Editing a minibinder against a SWIM-type domain-containing protein

The target was a SWIM-type domain-containing protein from the Fasciolidae, a family of parasitic flukes, and the sequence used may be just one domain of it. The site was a largely helical surface, formed by the chain's opening stretch, a helix further along and a partly looped segment much later in the sequence.

Target sequence: MTNLILVTKSLTDGLMRTFTESFPLNSPLNISDDFLLTVHAVFGKLCHSALDTLERGSVTLEHCPAGRQIYKVESSSGAVQYCSYDAHYCPCLNAEIDSPGVQNTIWCEHLLAVFLATLIGRCKRSMIANDRLGTLIELLYTPDFIALVSPNS

Starting binder, 66 residues: QIEEKLKEYISDLLDRIAAFLKSDDDSDSTNPFKKKIKNHLKPILEELAEFGEFPDIAEFIKEALQ

Modelled complex:
């Protein structure tokens, strides 16, 4: 088990270096077909969902004056998922993966959307109150409340 | 369960990368990311092939990274 986690992380980190070395983060980039083919080779069908979110949804960095942050990922259907990209954590995998070590090595469409949005300069930014961000972070680690943060108004 | 899922994840990843690295395009050197992938993966895969391996890793090195 532990060796498989290390193998997965080593391969994934190695592949991610091909992208981060090629592009300074938060640069608005004219993304080539070669880049997109490469992302698809690495991430498979997750690439389709992540790109659809960038095109028809949104990725927003929500941050507060105290310096904390969280990412809000809104799909084309209007579904909202919060995730902590810095911690490599997204609650969407909790139902399938009952191991925190495994969860921190696996990519989902939401984490990939955050990565791509940040890489190509499409990540929105929003300042929110300290206590609101604190509430969002608490909810992030409380599986029963993930859907409660959706704006239903 | 989780161990099986990780083995499947790794195998699927290597299969996609191998297909990508082997694909012919309009010219042999048109996609610059192929060389970068080879450079970043080769030392990692050589180390992994020696210690706690999938048979697929050694085959990947021979077929995709040569």
């Amino acid at each position: 088990m532990t060796n498989l986690i290390l193998v997965t992380k080593s391969l994934t980190d190695g592949l991610m270096r091909t992208f981060t070395e090629s592009f300074p983060l938060n640069s608005p980039l004219n993304i080539s077909d070669d880049f997109l083919l490469t992302v698809h080779a690495v991430f498979g069908k997750l690439c389709h969902s992540a790109l659809d979110t960038l095109e028809r949804g949104s990725v927003t960095l929500e941050h507060c004056p105290a310096g904390r942050q969280i990412y809000k990922v809104e799909s084309s259907s209007g579904a909202v998922q919060y995730c902590s990209y810095d911690a490599h954590y997204c609650p969407c995998l909790n139902a399938e993966i009952d191991s925190p070590g495994v969860q921190n090595t696996i990519w989902c469409e939401h984490l990939l959307a955050v990565f791509l949005a940040t890489l190509i300069g499409r990540c929105k930014r929003s300042m929110i109150a300290n206590d609101r961000l604190g509430t969002l972070i608490e909810l992030l680690y409380t599986p029963d409340f993930i859907a409660l943060v959706s704006p239903n108004s | 369960q989780i161990e099986e899922k990780l083995k499947e994840y790794i195998s699927d990843l290597l299969d996609r990368i191998a297909a990508f690295l082997k694909s012919d395009d309009d010219s042999d050197s048109t996609n610059p990311f192929k060389k970068k992938i080879k450079n970043h993966l080769k030392p990692i895969l050589e180390e992994l092939a020696e210690f706690g391996e999938f048979p697929d890793i050694a085959e990947f090195i021979k077929e995709a990274l040569q």

All structures and binding changes described here were predicted by computation, not observed in experiments.

The binder met the target mainly through two helices. The first, running through I2 to F20, reached from the target's N-terminus and its segment around I106 across to target A41 and V42. The second, including F33 to L48, followed the target's opening helix from S22 back to V7. Each variant was made from the working design, initially this starting binder, and compared with it.

For the R16E variant, the predicted strength of binding shrank sharply. Binder R16, on the first helix, had hydrogen-bonded to the backbone of target A41 and V42 and rested against G44, where that helix ends. With glutamate, the binder could not be placed reliably. Exposed carbonyls at a helix end suit a long, positive hydrogen-bond donor, and a shorter, negative side chain presumably could not serve them.

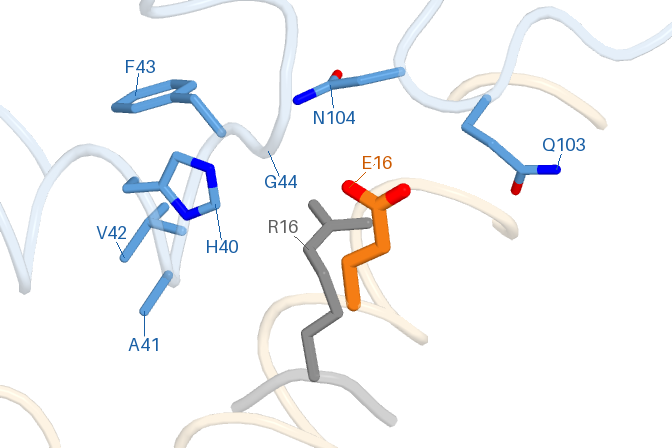
R16E beside target A41, V42 and G44, with the old side chain gray, the new one orange and the target's residues blue. The close-ups each come from a single predicted structure, whose polar contacts are dashed; some don't hold up in repeat predictions, and the text doesn't count them.

Applied to this binder, F20E was predicted to be highly detrimental to binding the target. Binder F20, late in the first helix, had covered target L37, T38 and A41, and no dependable complex emerged without it. The likely reason is that a mostly nonpolar patch lost its aromatic cover and was offered a charge that is costly to bury.

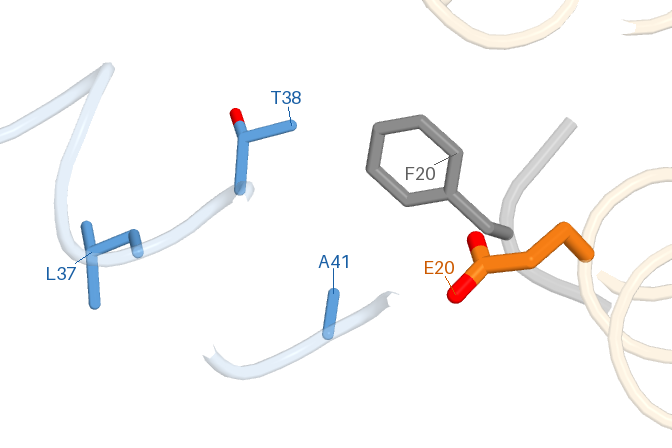
F20E with target L37, T38 and A41.

The Y9M+R16W variant probably bound much less strongly, according to the prediction. Binder Y9 had touched target T8 and I106, whereas methionine kept only I106. Tryptophan at binder position 16 lay against target L15, V42, F43, I106 and W107 but made none of arginine's backbone hydrogen bonds. The binder shifted, and its I2 and L6 let go of target V102. The new hydrophobic contacts apparently did not make up for what was lost, though the two edits cannot be judged separately.

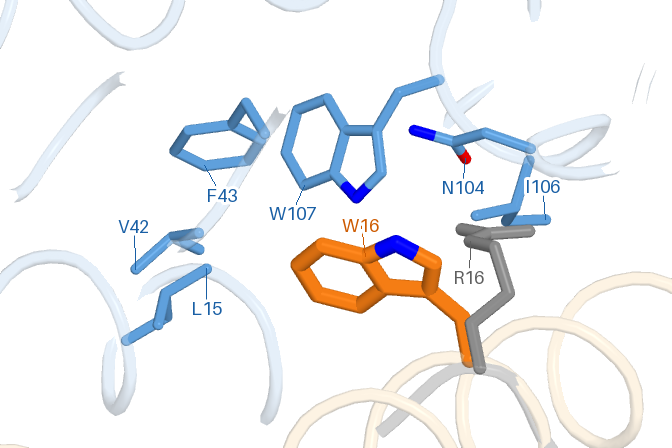
R16W near target L15, V42, F43, I106 and W107, with the old binder laid onto the new pose.

For L13A+I44V, computed binding weakened greatly. Binder L13 had reached from the first helix to target L15 and V42, while binder I44, on the second helix, had rested on target S10. The variant had no convincing position on the target. Both edits shortened a nonpolar side chain and may have left gaps, but either could have done most of the damage. The starting binder remained the working design.

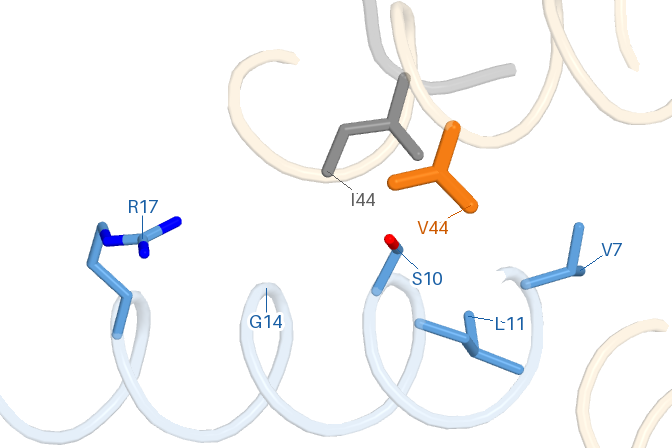
I44V with target V7, S10, L11, G14 and R17.

L13F+F54G was predicted to be detrimental to binding. Phenylalanine at binder position 13 kept target L15 and reached T8 and L11, but gave up V42. Glycine, in the loop after the second helix, lost the hold that binder F54 had on target L4 and V7. Binder I2 also left target M1, I97 and V102, although Y9 gained a hydrogen bond to the backbone of target W107. An ill-fitting ring and a stripped, more flexible loop are both plausible causes.

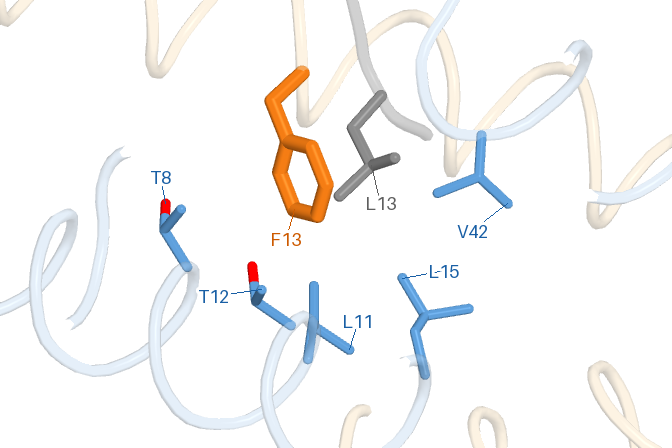
L13F among target T8, L11, T12, L15 and V42.

The P43E variant probably bound more strongly, as modelled, and became the working design. Neither residue at this position in the binder's second helix made lasting contact with the target, so direct contacts do not explain the gain. Proline lacks the amide hydrogen that a helix needs, and replacing it may have let the helix form more regularly. Elsewhere, binder L6 and I10 picked up target T8, I10 left V7, and binder I2 exchanged target I97 for S99.

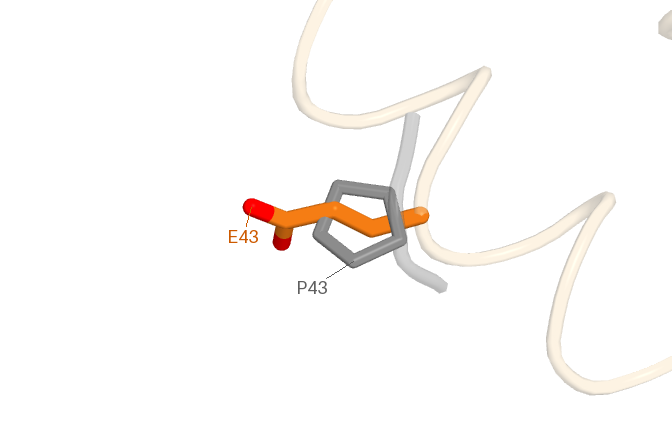
P43E, with no target residue close enough to be drawn.

For the I37V variant, the expected strength of binding fell steeply. Binder I37, on the second helix, had leaned on target L15, whereas valine sat against T18, F19 and T38. On the first helix, binder L13 lost target V42 and R16 lost its hydrogen bond to the A41 backbone. Removing a single methylene seems to have changed how both helices were seated, which suggests that isoleucine's reach toward L15 was worth more than the replacement contacts.

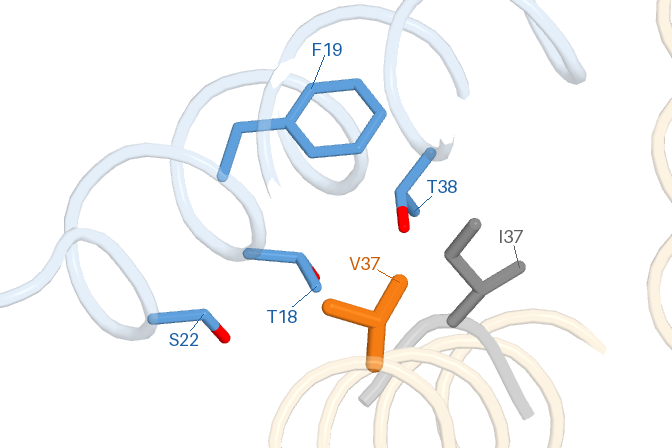
I37V with target T18, F19, S22 and T38, the old binder laid onto the new pose.

F33K was predicted to be very damaging to binding. Binder F33, near the start of the second helix, had been lodged between two target helices, touching T18 and F19 on one and D34, F35 and T38 on the other. With lysine, the model settled on no trustworthy arrangement. A pocket lined with aromatic rings probably needed a broad nonpolar partner, and the nearby aspartate was evidently not enough to make a positive charge welcome.

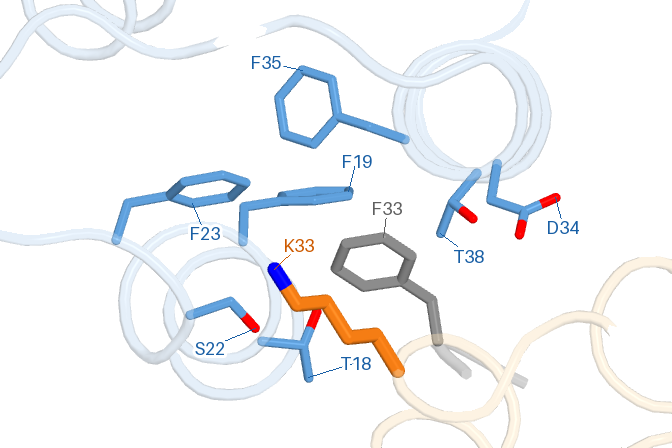
F33K near target T18, F19, D34, F35 and T38, with the variant laid onto the earlier design's pose.

The E3F+I37A variant probably bound far more weakly in the model. Binder E3, early in the first helix, had touched target L4, and I37 had touched target L15. The variant could not be docked with any certainty, so what the phenylalanine did is unknown. Since valine alone had fared badly at position 37, the still smaller alanine is a reasonable suspect, without clearing E3F.

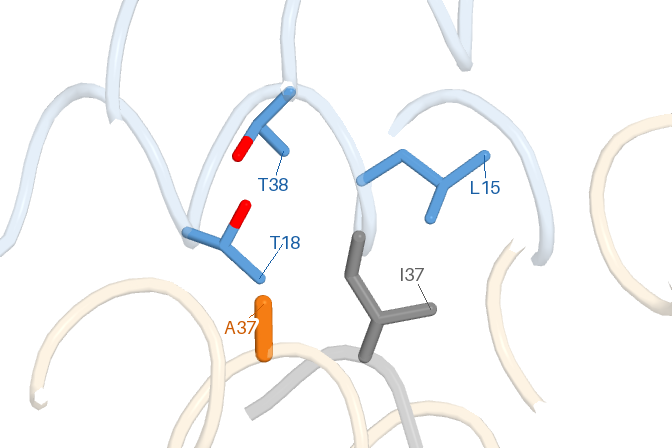
I37A near target L15, T18 and T38, with the variant laid onto the earlier design's pose.

For the K36L variant, the predicted strength of binding persisted at about the same level. Binder K36, on the second helix, had lain against target T18 and hydrogen-bonded to S22. Leucine kept the T18 contact and dropped the bond. That bond therefore seems to have contributed little, as is common where water can compete for the same groups. The edit was not carried forward.

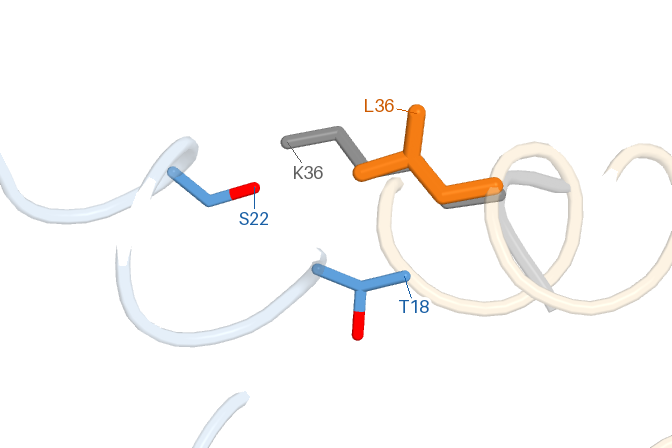
K36L with target T18 and S22.

Applied to the working design, I10A was predicted to be strongly detrimental. Binder I10, midway along the first helix, had rested on target T8, while alanine touched L4 instead. Binder L6 also lost target T8, and binder L13 lost target L11. New contacts from binder I37 to target T18 and F19 did not rescue the variant. Isoleucine's bulk may have been supporting its neighbours' fit along the target's opening helix as well as its own.

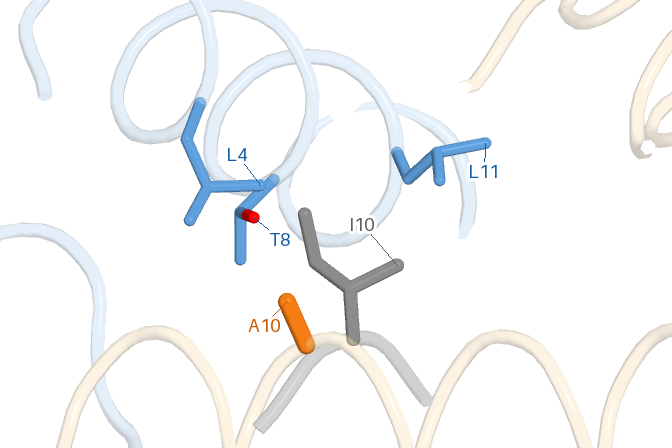
I10A with target L4, T8 and L11.

The F33L+K36Y variant probably bound much less strongly, going by the computation. Leucine replaced the ring that had filled the pocket by target F19 and F35, and tyrosine replaced the lysine beside target T18 and S22. No credible binding mode was found. Leucine may have been too small for the pocket, but tyrosine could also have crowded its surroundings, since tolerance of leucine at binder position 36 says little about a larger ring.

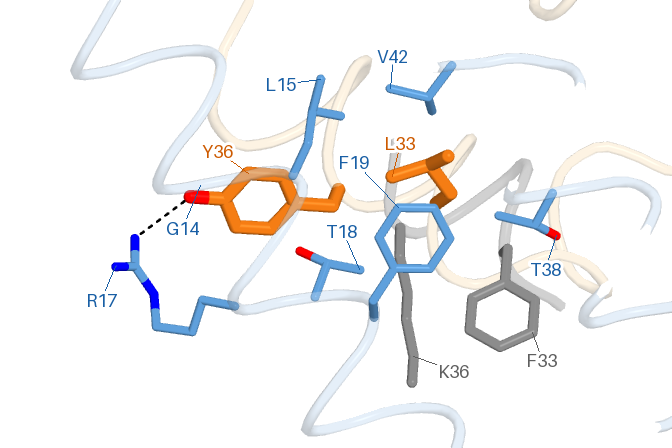
F33L+K36Y with target L15, R17, T18, F19 and T38.

For the I44H variant, modelled binding dropped markedly. Histidine kept isoleucine's contact with target S10 and even added a hydrogen bond to it. However, binder H40 lost its own bond to the S10 backbone, and binder F54 lost target N3, while a few contacts appeared elsewhere. These exchanges do not fully explain so large a fall. A polar ring may simply have fitted worse than isoleucine so close to target L11.

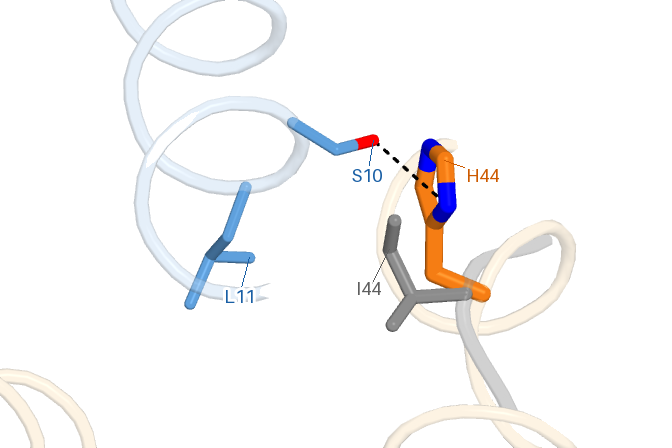
I44H with target S10 and L11.

F33S+F54N was predicted to harm binding severely. Serine at binder position 33 no longer engaged the target, and asparagine at 54 only grazed target N3, where phenylalanine had covered N3, L4 and V7. The binder moved, with its F20 leaving target L37, P32 leaving D34 and K36 leaving T18. Small polar residues had replaced aromatic ones at both ends of the second helix, plausibly loosening it, though their shares of the loss are unknown.

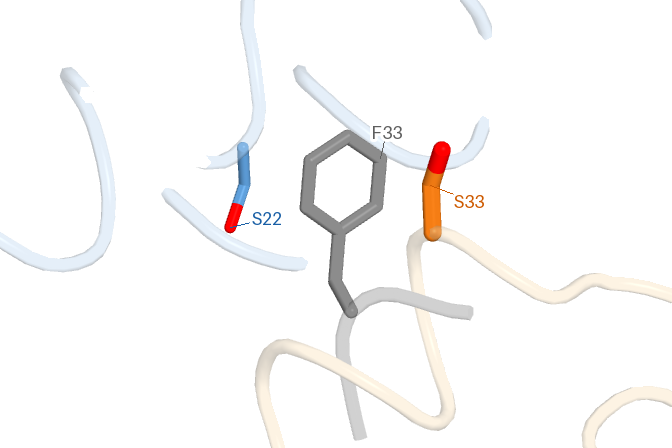
F33S with target S22, the old binder laid onto the new pose.

The E47L+F54L variant probably bound more strongly, by prediction, and became the working design, with P43E retained. Binder E47, on the second helix, had made no consistent contact, whereas leucine there reached target V7. Leucine at binder position 54 kept target N3 and L4 but relinquished V7. Binder I10 also gained target L11, and binder I2 regained target I97. The two leucines may have covered this nonpolar stretch better together than the ring had, but neither was tested alone.

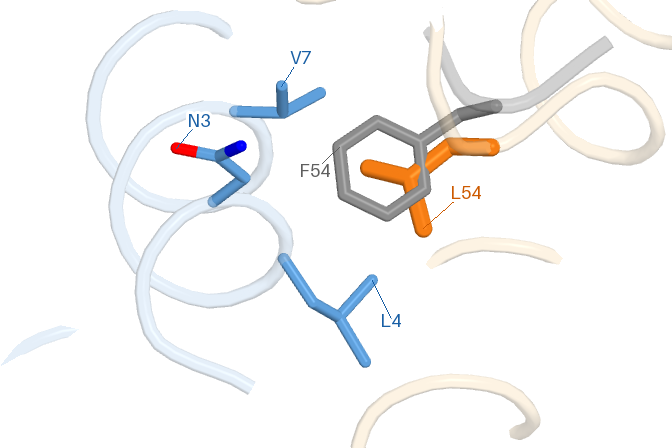
F54L with target N3, L4 and V7.

For the L6E variant, the computed strength of binding shrank. Binder L6, on the first helix, had sat among target L4, I5, T8 and V102. Glutamate kept L4, I5 and T8 and hydrogen-bonded to T8 and T105, but lost V102, while binder I2 lost target I97. The new bonds probably did not repay the cost of taking a carboxylate out of water into a largely hydrophobic niche, and the edit was dropped.

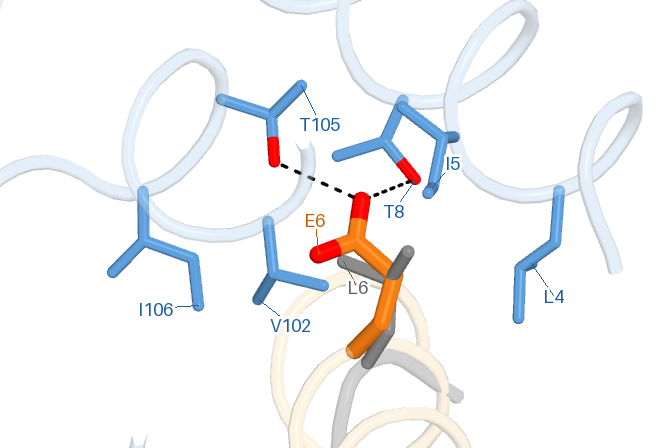
L6E among target L4, I5, T8, V102, T105 and I106.

The best design overall was thus P43E+E47L+F54L. It was predicted to bind far better than the starting binder, and its interface was modelled with confidence.

Final binder: QIEEKLKEYISDLLDRIAAFLKSDDDSDSTNPFKKKIKNHLKEILELLAEFGELPDIAEFIKEALQ

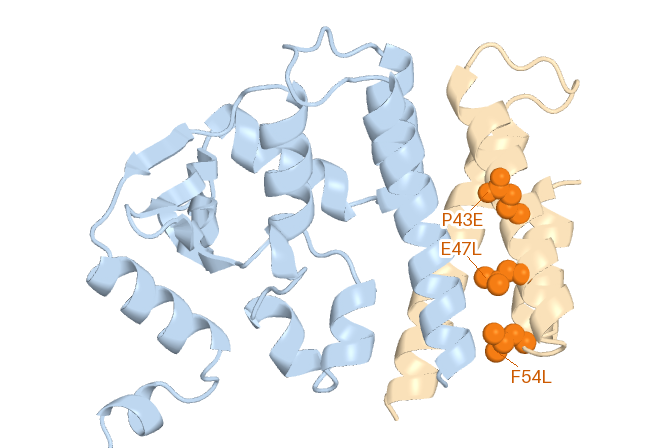
The whole final complex, with the target pale blue, the binder pale orange and the side chains that differ from the start as orange spheres.

Taken together, the predictions favored a broad nonpolar face with a well-placed polar anchor. On the binder's first helix, that meant leucine at 6 by target I5 and V102, isoleucine at 10 by target T8 and L11, phenylalanine at 20 over target T38 and A41, and arginine at 16 bonding to the target's V42 backbone. Leucine at 13, between target L15 and V42, also looked worth keeping, although it was changed only in pairs. On the second helix, they favored phenylalanine at 33 in the pocket by target F19 and F35, and isoleucine at 37 and 44 against target L15 and S10. Binder position 43 did better with helix-compatible glutamate than with proline, 36 accepted lysine or leucine, and leucines at 47 and 54 together suited target N3, L4 and V7. The changes to avoid, on these predictions, were putting charges on the nonpolar patches, shortening the central hydrophobic side chains, replacing the arginine, and trading a good nonpolar fit for an extra hydrogen bond.